# Binding the N-terminal domain of a pyrroline-5-carboxylate reductase family protein

The binder covers an exposed strand at the edge of the target's sheet, together with the helices on either side, where hydrophobic side chains are bordered by charged ones. The target is a pyrroline-5-carboxylate reductase catalytic N-terminal domain-containing protein from Enterobacterales, and its partner is a 93-residue minibinder. All structures and binding outcomes here come from computation, not measurement.

Target: MKRTGILGLDALTEALVRDLFLADPDAQVFLSPGTGERAQRLSQEFPCWTLEDPQALVDEVDVLIISSDAASRPELYDRVQLRRALNLVSLVPEVSSQALRKCFRQAE

Starting binder: SKTKFIPYPFLEKAREEFKKKFPKKTGKPGLSINVIVVMFILKDNRTPKQIKRLAKFLSEKTGVKITEEDVREQLDFYDKLVDEHLEEEEKKN

This is the structural model for those sequences.
């Protein structure tokens, strides 16, 4: 069963997580960071996991969804190494895949 | 190879293409990103139980009757678009 990671909570990603659980109550969803009001609200309503370390999130999931919230705070994940076999879905308007790749730690 | 990227403009384009092809199956406007729950989390086993629940969810959300056949058709449509997108991305590597 696929594991879904949410990097950054905003109105759009909160709504997506709600839709996912309503459509699939057995969804496996991981949120990072877990400390904001949206993450706390979701964790109270649904069986979400929270992971404070963005690298732990990337390592845990099969699909990573990145929000505009996360894009506005690149210092939170600029040391994160993406990996092969990860599907990254961007919900950030007007940011290209190339630009988004540069926000993460580059392989050497 | 690399992380597979599915950018926001692709999601928007895919939804608009679905609306053009199946205009009576899209229902009323809702959240702009629902894109059938991000192509039902980018492919899964899609058991009959999951399809049934997704159809119920979409019927409730949109206010129109969405059948299991409708869900399968929409997911098949999106799967083809996702596969084409990822194939094009591989050619650039």

At the start, binder Lys4, Ile6 and Tyr8 form backbone hydrogen bonds with target Leu86, Leu88 and Ser90. The binder's second helix lies over target Leu16 and Leu20, and its third meets target Asp19, Leu22 and Ala23. Each design makes replacements in the template, meaning the best binder so far.

## The paired strands and their surroundings

The first design makes the replacement L86N in the binder's fourth helix, where the leucine has no lasting contact with the target. It is predicted to strengthen binding greatly and becomes the template. The asparagine hydrogen-bonds to target Arg101, and the binder shifts, with its Thr3 and Asn34 gaining hydrogen bonds to the target backbone. An amide probably suits the arginine better than a hydrocarbon does, though the shift may also contribute.

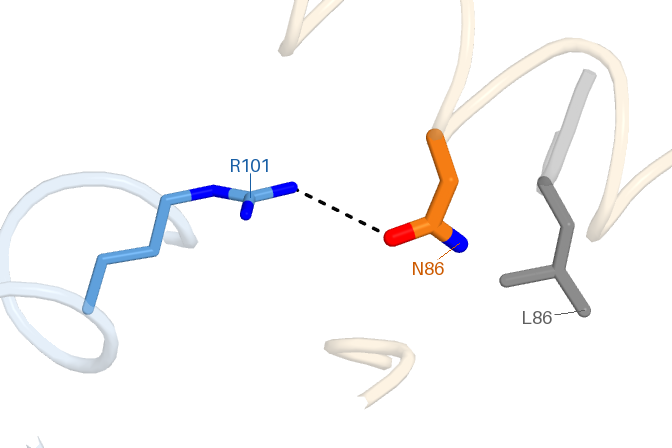
L86N is shown near target Arg101, with the old side chain gray, the new one orange and the target residue blue. Dashes in these pictures mark polar contacts in a single prediction; the text follows the consensus of the predictions, so the two can differ.

Next come F5Y, I33Y and N86Y together. In the binder's strand, Phe5 rests against target Leu88, Leu100 and Arg101, while binder Ile33 touches target Leu12 and binder Asn86 bonds to target Arg101. The calculation strongly disfavors this design. Binder Tyr5 still reaches both leucines, but the other new tyrosines find no stable partner. Losing the arginine contacts is a plausible cause, although no single replacement can be blamed.

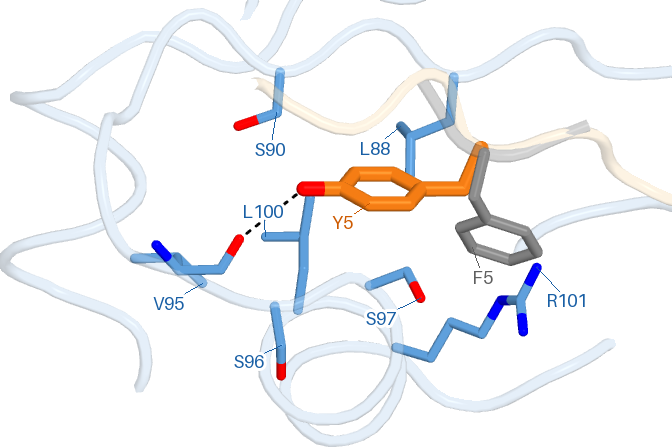
F5Y is shown among target Leu88, Ser97, Leu100 and Arg101.

The following design combines P7D, just after the strand, with K49I and D70E in the third and fourth helices. The proline grazes target Ser90 and the region around Ser97, the lysine brushes target Asp26, and the aspartate has no steady partner. This design is more likely to bind, by the model, and all three replacements enter the template. Binder Asp7 lies against target Ser96 and Ser97 and hydrogen-bonds to the latter's backbone. The other new residues make no lasting contact, so position 7 is the likeliest source of the gain.

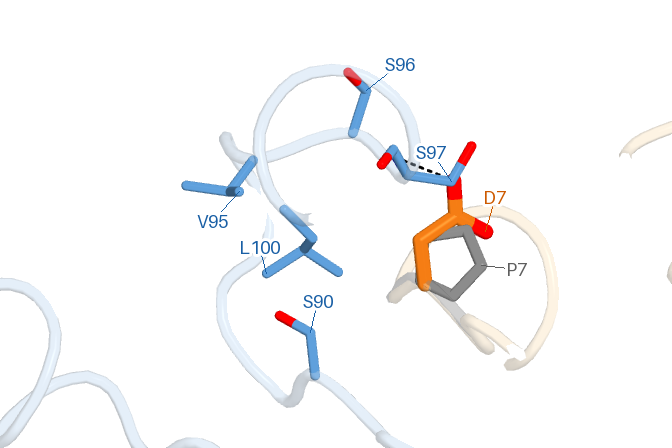
P7D appears beside target Val95, Ser96 and Ser97.

T3V is then tried with K52R and E60K in the third helix. Binder Thr3 touches target Leu82 and hydrogen-bonds to target Leu86 and Gln106; the lysine has no regular contact, and the glutamate only skims target Leu22. Predicted binding is about unchanged, and the template stays. Valine keeps the same neighbors without the hydrogen bonds, while binder Lys2 gains a backbone bond to target Leu86, perhaps compensating.

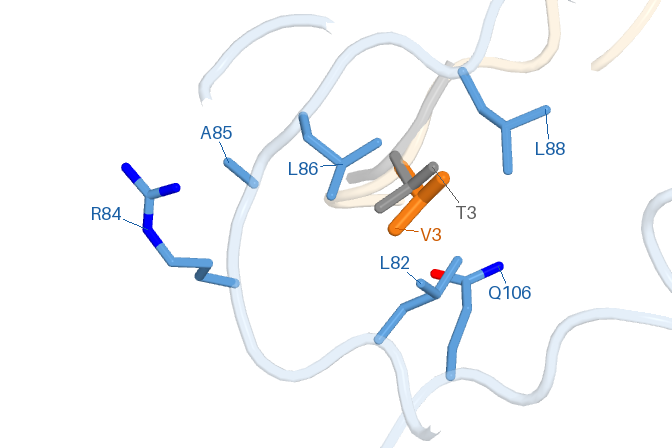
T3V is drawn with target Leu82, Leu86 and Gln106.

D7L replaces the aspartate that contacts target Ser96 and Ser97. The calculation has no clear preference, so aspartate is retained. Leucine touches target Ser97 without bonding to it, suggesting that neither the charge nor the hydrogen bond is essential.

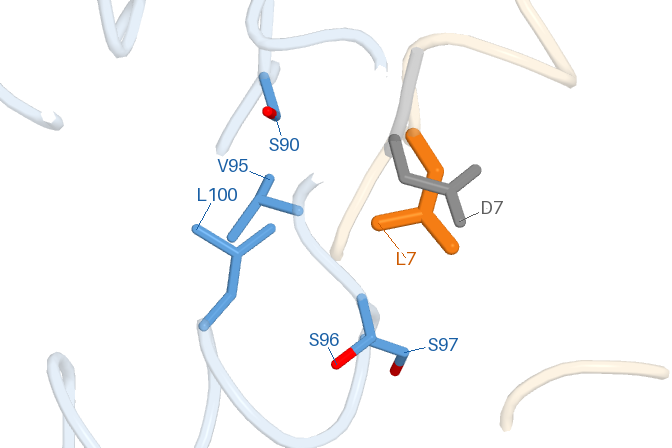
D7L is shown next to target Ser96 and Ser97.

F5Y now appears alone, adding a hydroxyl to the ring that meets target Leu88, Leu100 and Arg101. The model finds binding about as likely as before, and the template is kept. Tyrosine preserves those contacts and adds a hydrogen bond to the backbone of target Phe104. The ring seems to be what matters, which points to I33Y or N86Y in the earlier loss, though the template has since changed.

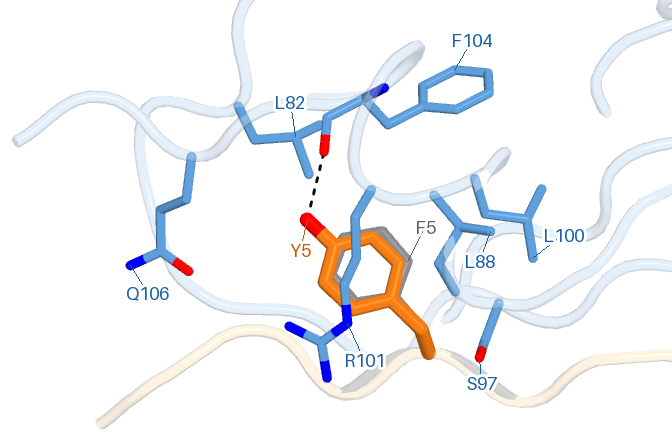
F5Y is seen with target Leu88, Leu100, Arg101 and Phe104.

## The helical face and the strand beside it

F57N replaces a third-helix ring that lies across target Asp19, Leu22 and Ala23. It is predicted to weaken binding sharply and is dropped. Asparagine reaches only the leucine. A small polar side chain probably cannot cover this helical surface as a broad ring does.

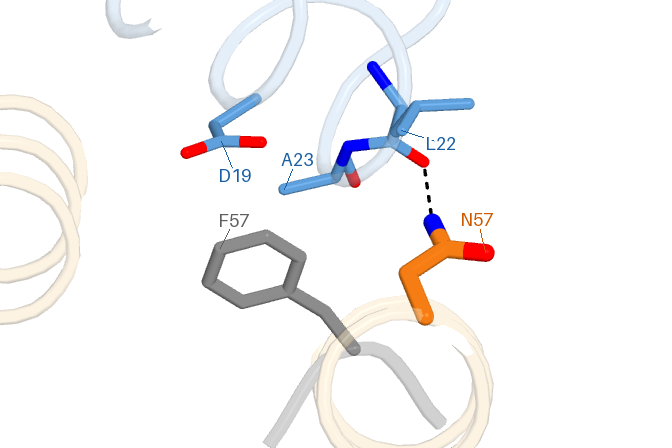
F57N faces target Asp19, Leu22 and Ala23.

H85I changes a fourth-helix histidine with no persistent target contact. The calculation disfavors it, so histidine stays. Isoleucine finds no partner either, and binder Phe40 loses touch with target Asn87 and Val89. The effect may be indirect, as local contacts do not explain it.

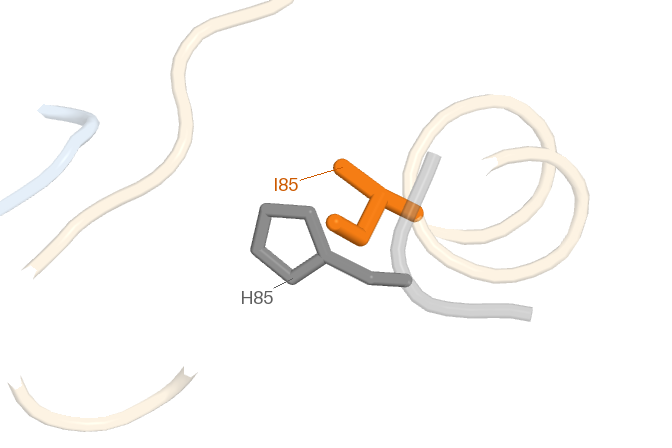
H85I is shown with no target residue near enough to draw.

D7P restores the original proline in place of the aspartate beside target Ser96 and Ser97. By the model, this design is less likely to bind, and it is set aside. Proline touches target Ser97 without a hydrogen bond, but so does the tolerated leucine. The likelier problem is proline's ring, which restricts the backbone and removes its amide hydrogen.

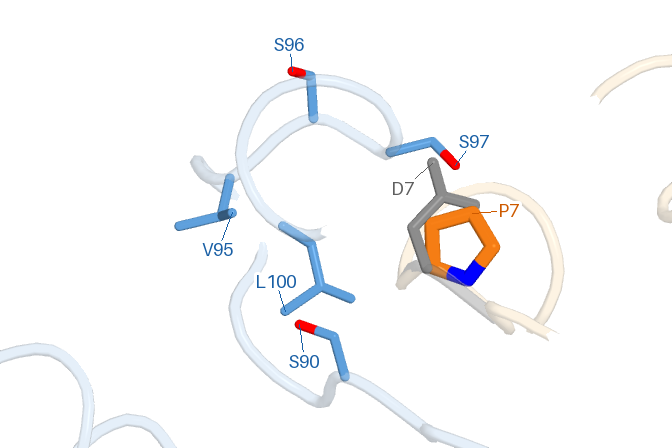
D7P is drawn near target Ser96 and Ser97.

Another design joins K4L, F5D and L11R. Binder Lys4 pairs with the backbone of target Leu86 and Leu88, binder Phe5 covers target Leu88, Leu100 and Arg101, and binder Leu11 in the first helix touches target Val89. The combination is predicted to weaken binding and is not kept. Binder Leu4 bonds to target Asn87 instead, and binder Arg11 to target Ser90. The aspartate gains hydrogen bonds and a salt bridge to target Arg101 but leaves target Leu100. These polar contacts apparently fail to repay the lost packing and strand pairing.

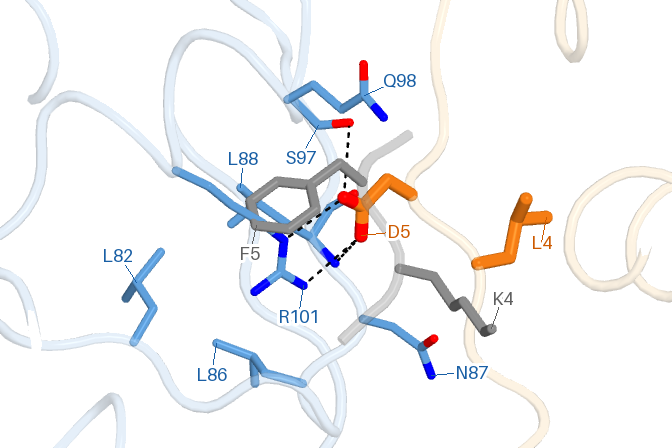
F5D and K4L are shown along target Leu86, Asn87 and Leu88, near Ser97 and Arg101.

I41F enlarges a second-helix residue that rests on target Leu20. It is disfavored by the calculation, and isoleucine remains. The ring keeps that contact and also reaches target Thr4, Leu16, Val63 and Ile65. More contact need not mean a better fit, and the extra bulk may crowd this surface.

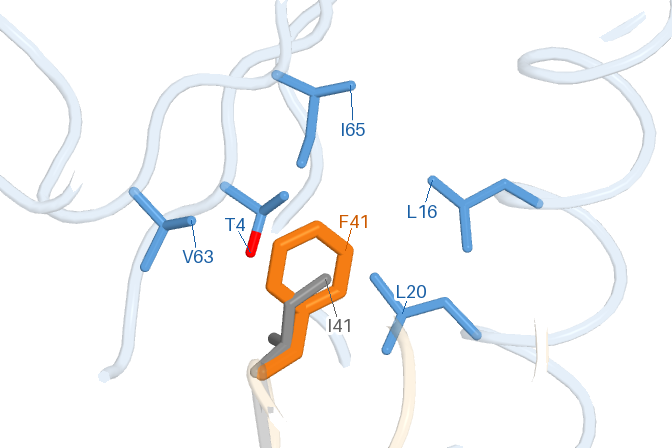
I41F sits among target Thr4, Leu16, Leu20, Val63 and Ile65.

P9N, N34I and Q50T span the first three helices. The proline grazes target Val95, the asparagine bonds to target Leu12 and touches Leu16, and the glutamine bonds to target Ala23 and touches Asp24. Predicted binding hardly moves, leaving the template in place. Binder Ile34 spreads over target Leu12, Ala15, Leu16 and Asp19, while the other new residues hold no contact. Added packing may offset the lost hydrogen bonds.

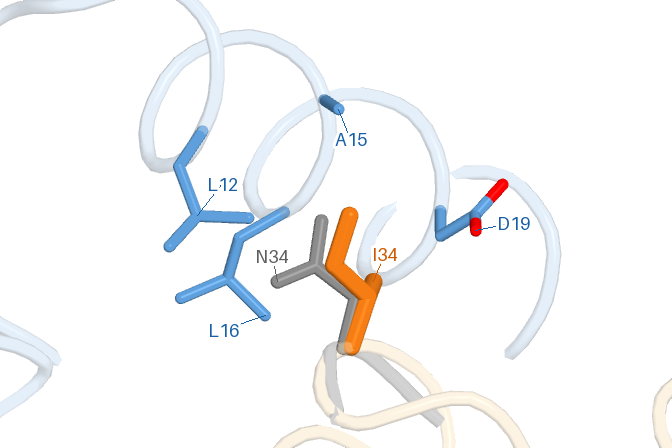
N34I appears against target Leu12, Ala15, Leu16 and Asp19.

## Across the rim and center of the interface

Y8D replaces the tyrosine lying over target Leu91, Val92 and Pro93. The calculation rates it about level with the template, which is retained. Aspartate keeps the backbone bond to target Ser90, touches target Pro93 and bonds to target Glu94. This loop seems to accept polar contact in place of a ring.

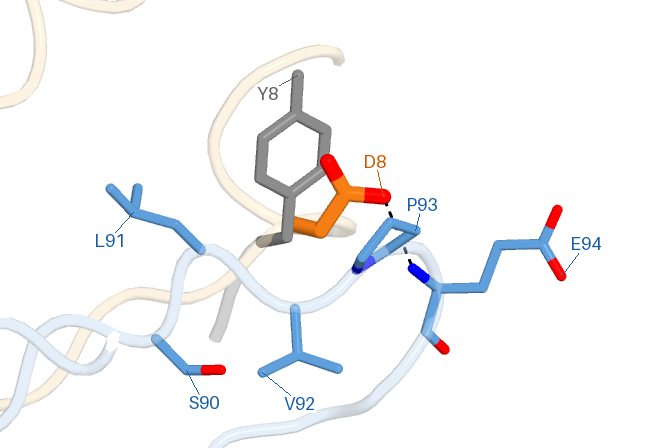
Y8D is shown beside the target stretch from Ser90 to Glu94.

T3V returns with V37F and Q50S. The threonine contacts target Leu82, Leu86 and Gln106, the second-helix valine touches target Leu16, and the glutamine meets target Ala23 and Asp24. The model makes this design far less likely to bind, and it is discarded. Binder Val3 keeps only target Leu82, the serine has no steady partner, and binder Phe37 reaches target Leu16, Val89 and Leu91. Since T3V and a shorter residue at position 50 each occur in neutral designs, crowding by V37F is the main suspect, though it is not tested alone.

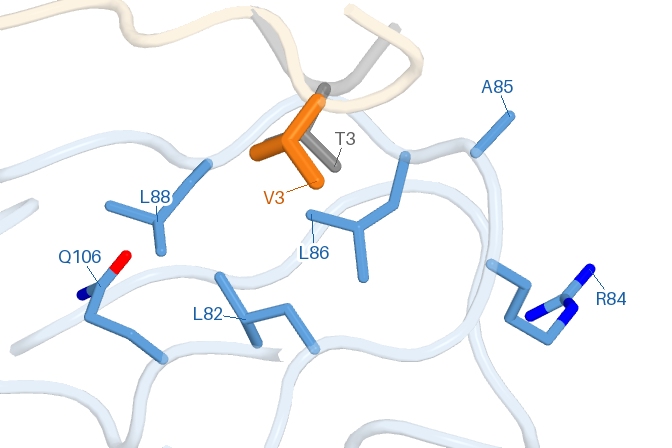
T3V is pictured near target Leu82, Leu86 and Gln106.

E73K reverses the charge of a fourth-helix residue with no sustained target contact. Binding is predicted to stay much the same, and the template stands. Lysine also lacks a partner, which probably explains the indifference. The backbone bond between binder Tyr8 and target Ser90 disappears at little apparent cost.

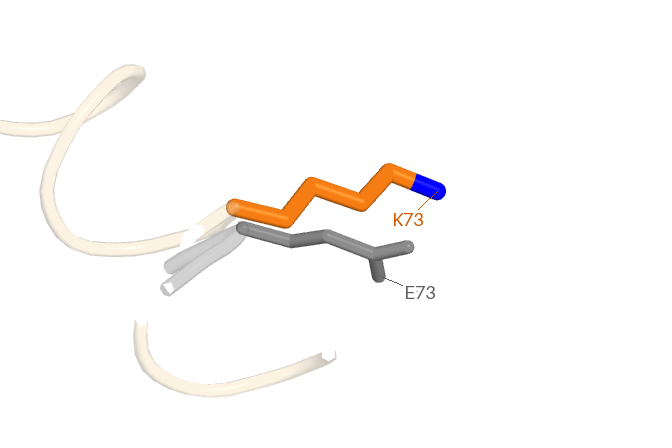
E73K is shown without target residues, as none lies close enough.

I6V, V37I and K61L are tried together. Binder Ile6 pairs with the target strand and touches its Val89, binder Val37 meets target Leu16, and binder Lys61 forms a salt bridge with target Asp19. The calculation disfavors the set, and none is adopted. Binder Val6 preserves the strand contacts, but Ile37 and Leu61 lose their partners. The missing salt bridge, a less well seated second helix, or both could be responsible.

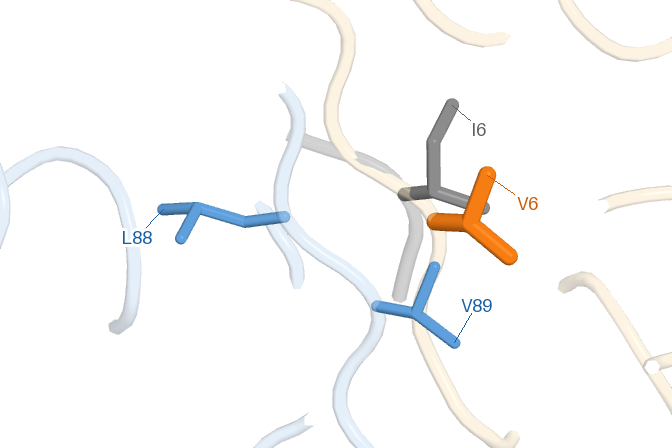
I6V is drawn with target Leu88 and Val89.

K4Q, I6Q and I41Y alter two residues paired with target Leu86, Leu88 and Ser90, plus the isoleucine on target Leu20. Together they are predicted to weaken binding greatly, so the template holds. Binder Gln6 keeps its contacts, but Gln4 loses the bond to target Leu86. The tyrosine extends to target Lys2 and Thr4 and bonds to target Asp24. Crowding at position 41 would fit the phenylalanine result, and a more polar, less fully paired strand may add to the cost.

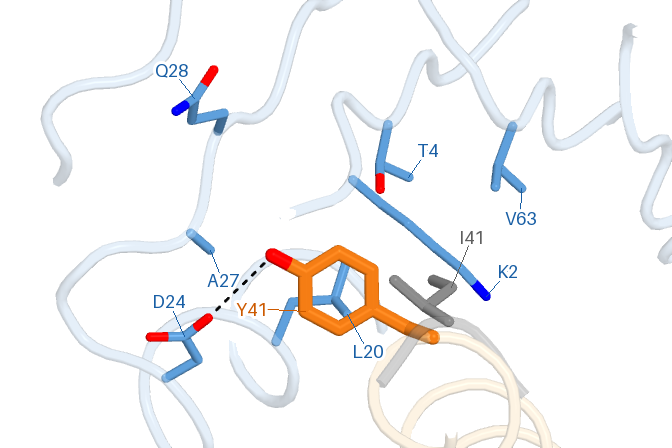
I41Y is shown among target Lys2, Thr4, Leu20 and Asp24.

## The whole interface

The best design carries P7D, K49I, D70E and L86N. It is far more likely to bind than the starting binder, by the model, and its interface is predicted with confidence.

Final binder: SKTKFIDYPFLEKAREEFKKKFPKKTGKPGLSINVIVVMFILKDNRTPIQIKRLAKFLSEKTGVKITEEEVREQLDFYDKLVDEHNEEEEKKN

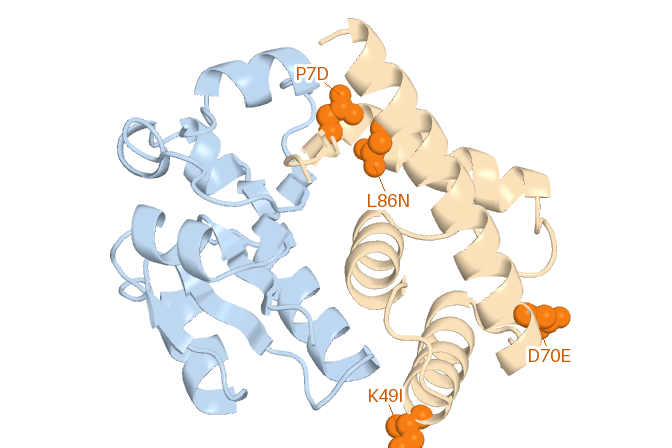
The final complex has the target in pale blue and the binder in pale orange, with side chains that differ from the start as orange spheres.

The predictions favor a binder strand whose positions 4 and 6 pair with the target's edge, with an aromatic ring at position 5 against target Leu88 and Leu100. Binder position 7 accepts aspartate or leucine in preference to proline, and position 8 takes tyrosine or aspartate. At binder position 86, asparagine within reach of target Arg101 is strongly favored over leucine.

On the helical face, the predictions favor binder Phe57 across target Asp19, Leu22 and Ala23, and compact, hydrophobic Ile41 against target Leu20. Combined replacements suggest, less firmly, keeping binder Val37 and the salt bridge from binder Lys61 to target Asp19. The calculations argue against a small polar residue at position 57, isoleucine at 85, and aromatic bulk at 41 and probably 37, even where that bulk touches more of the target.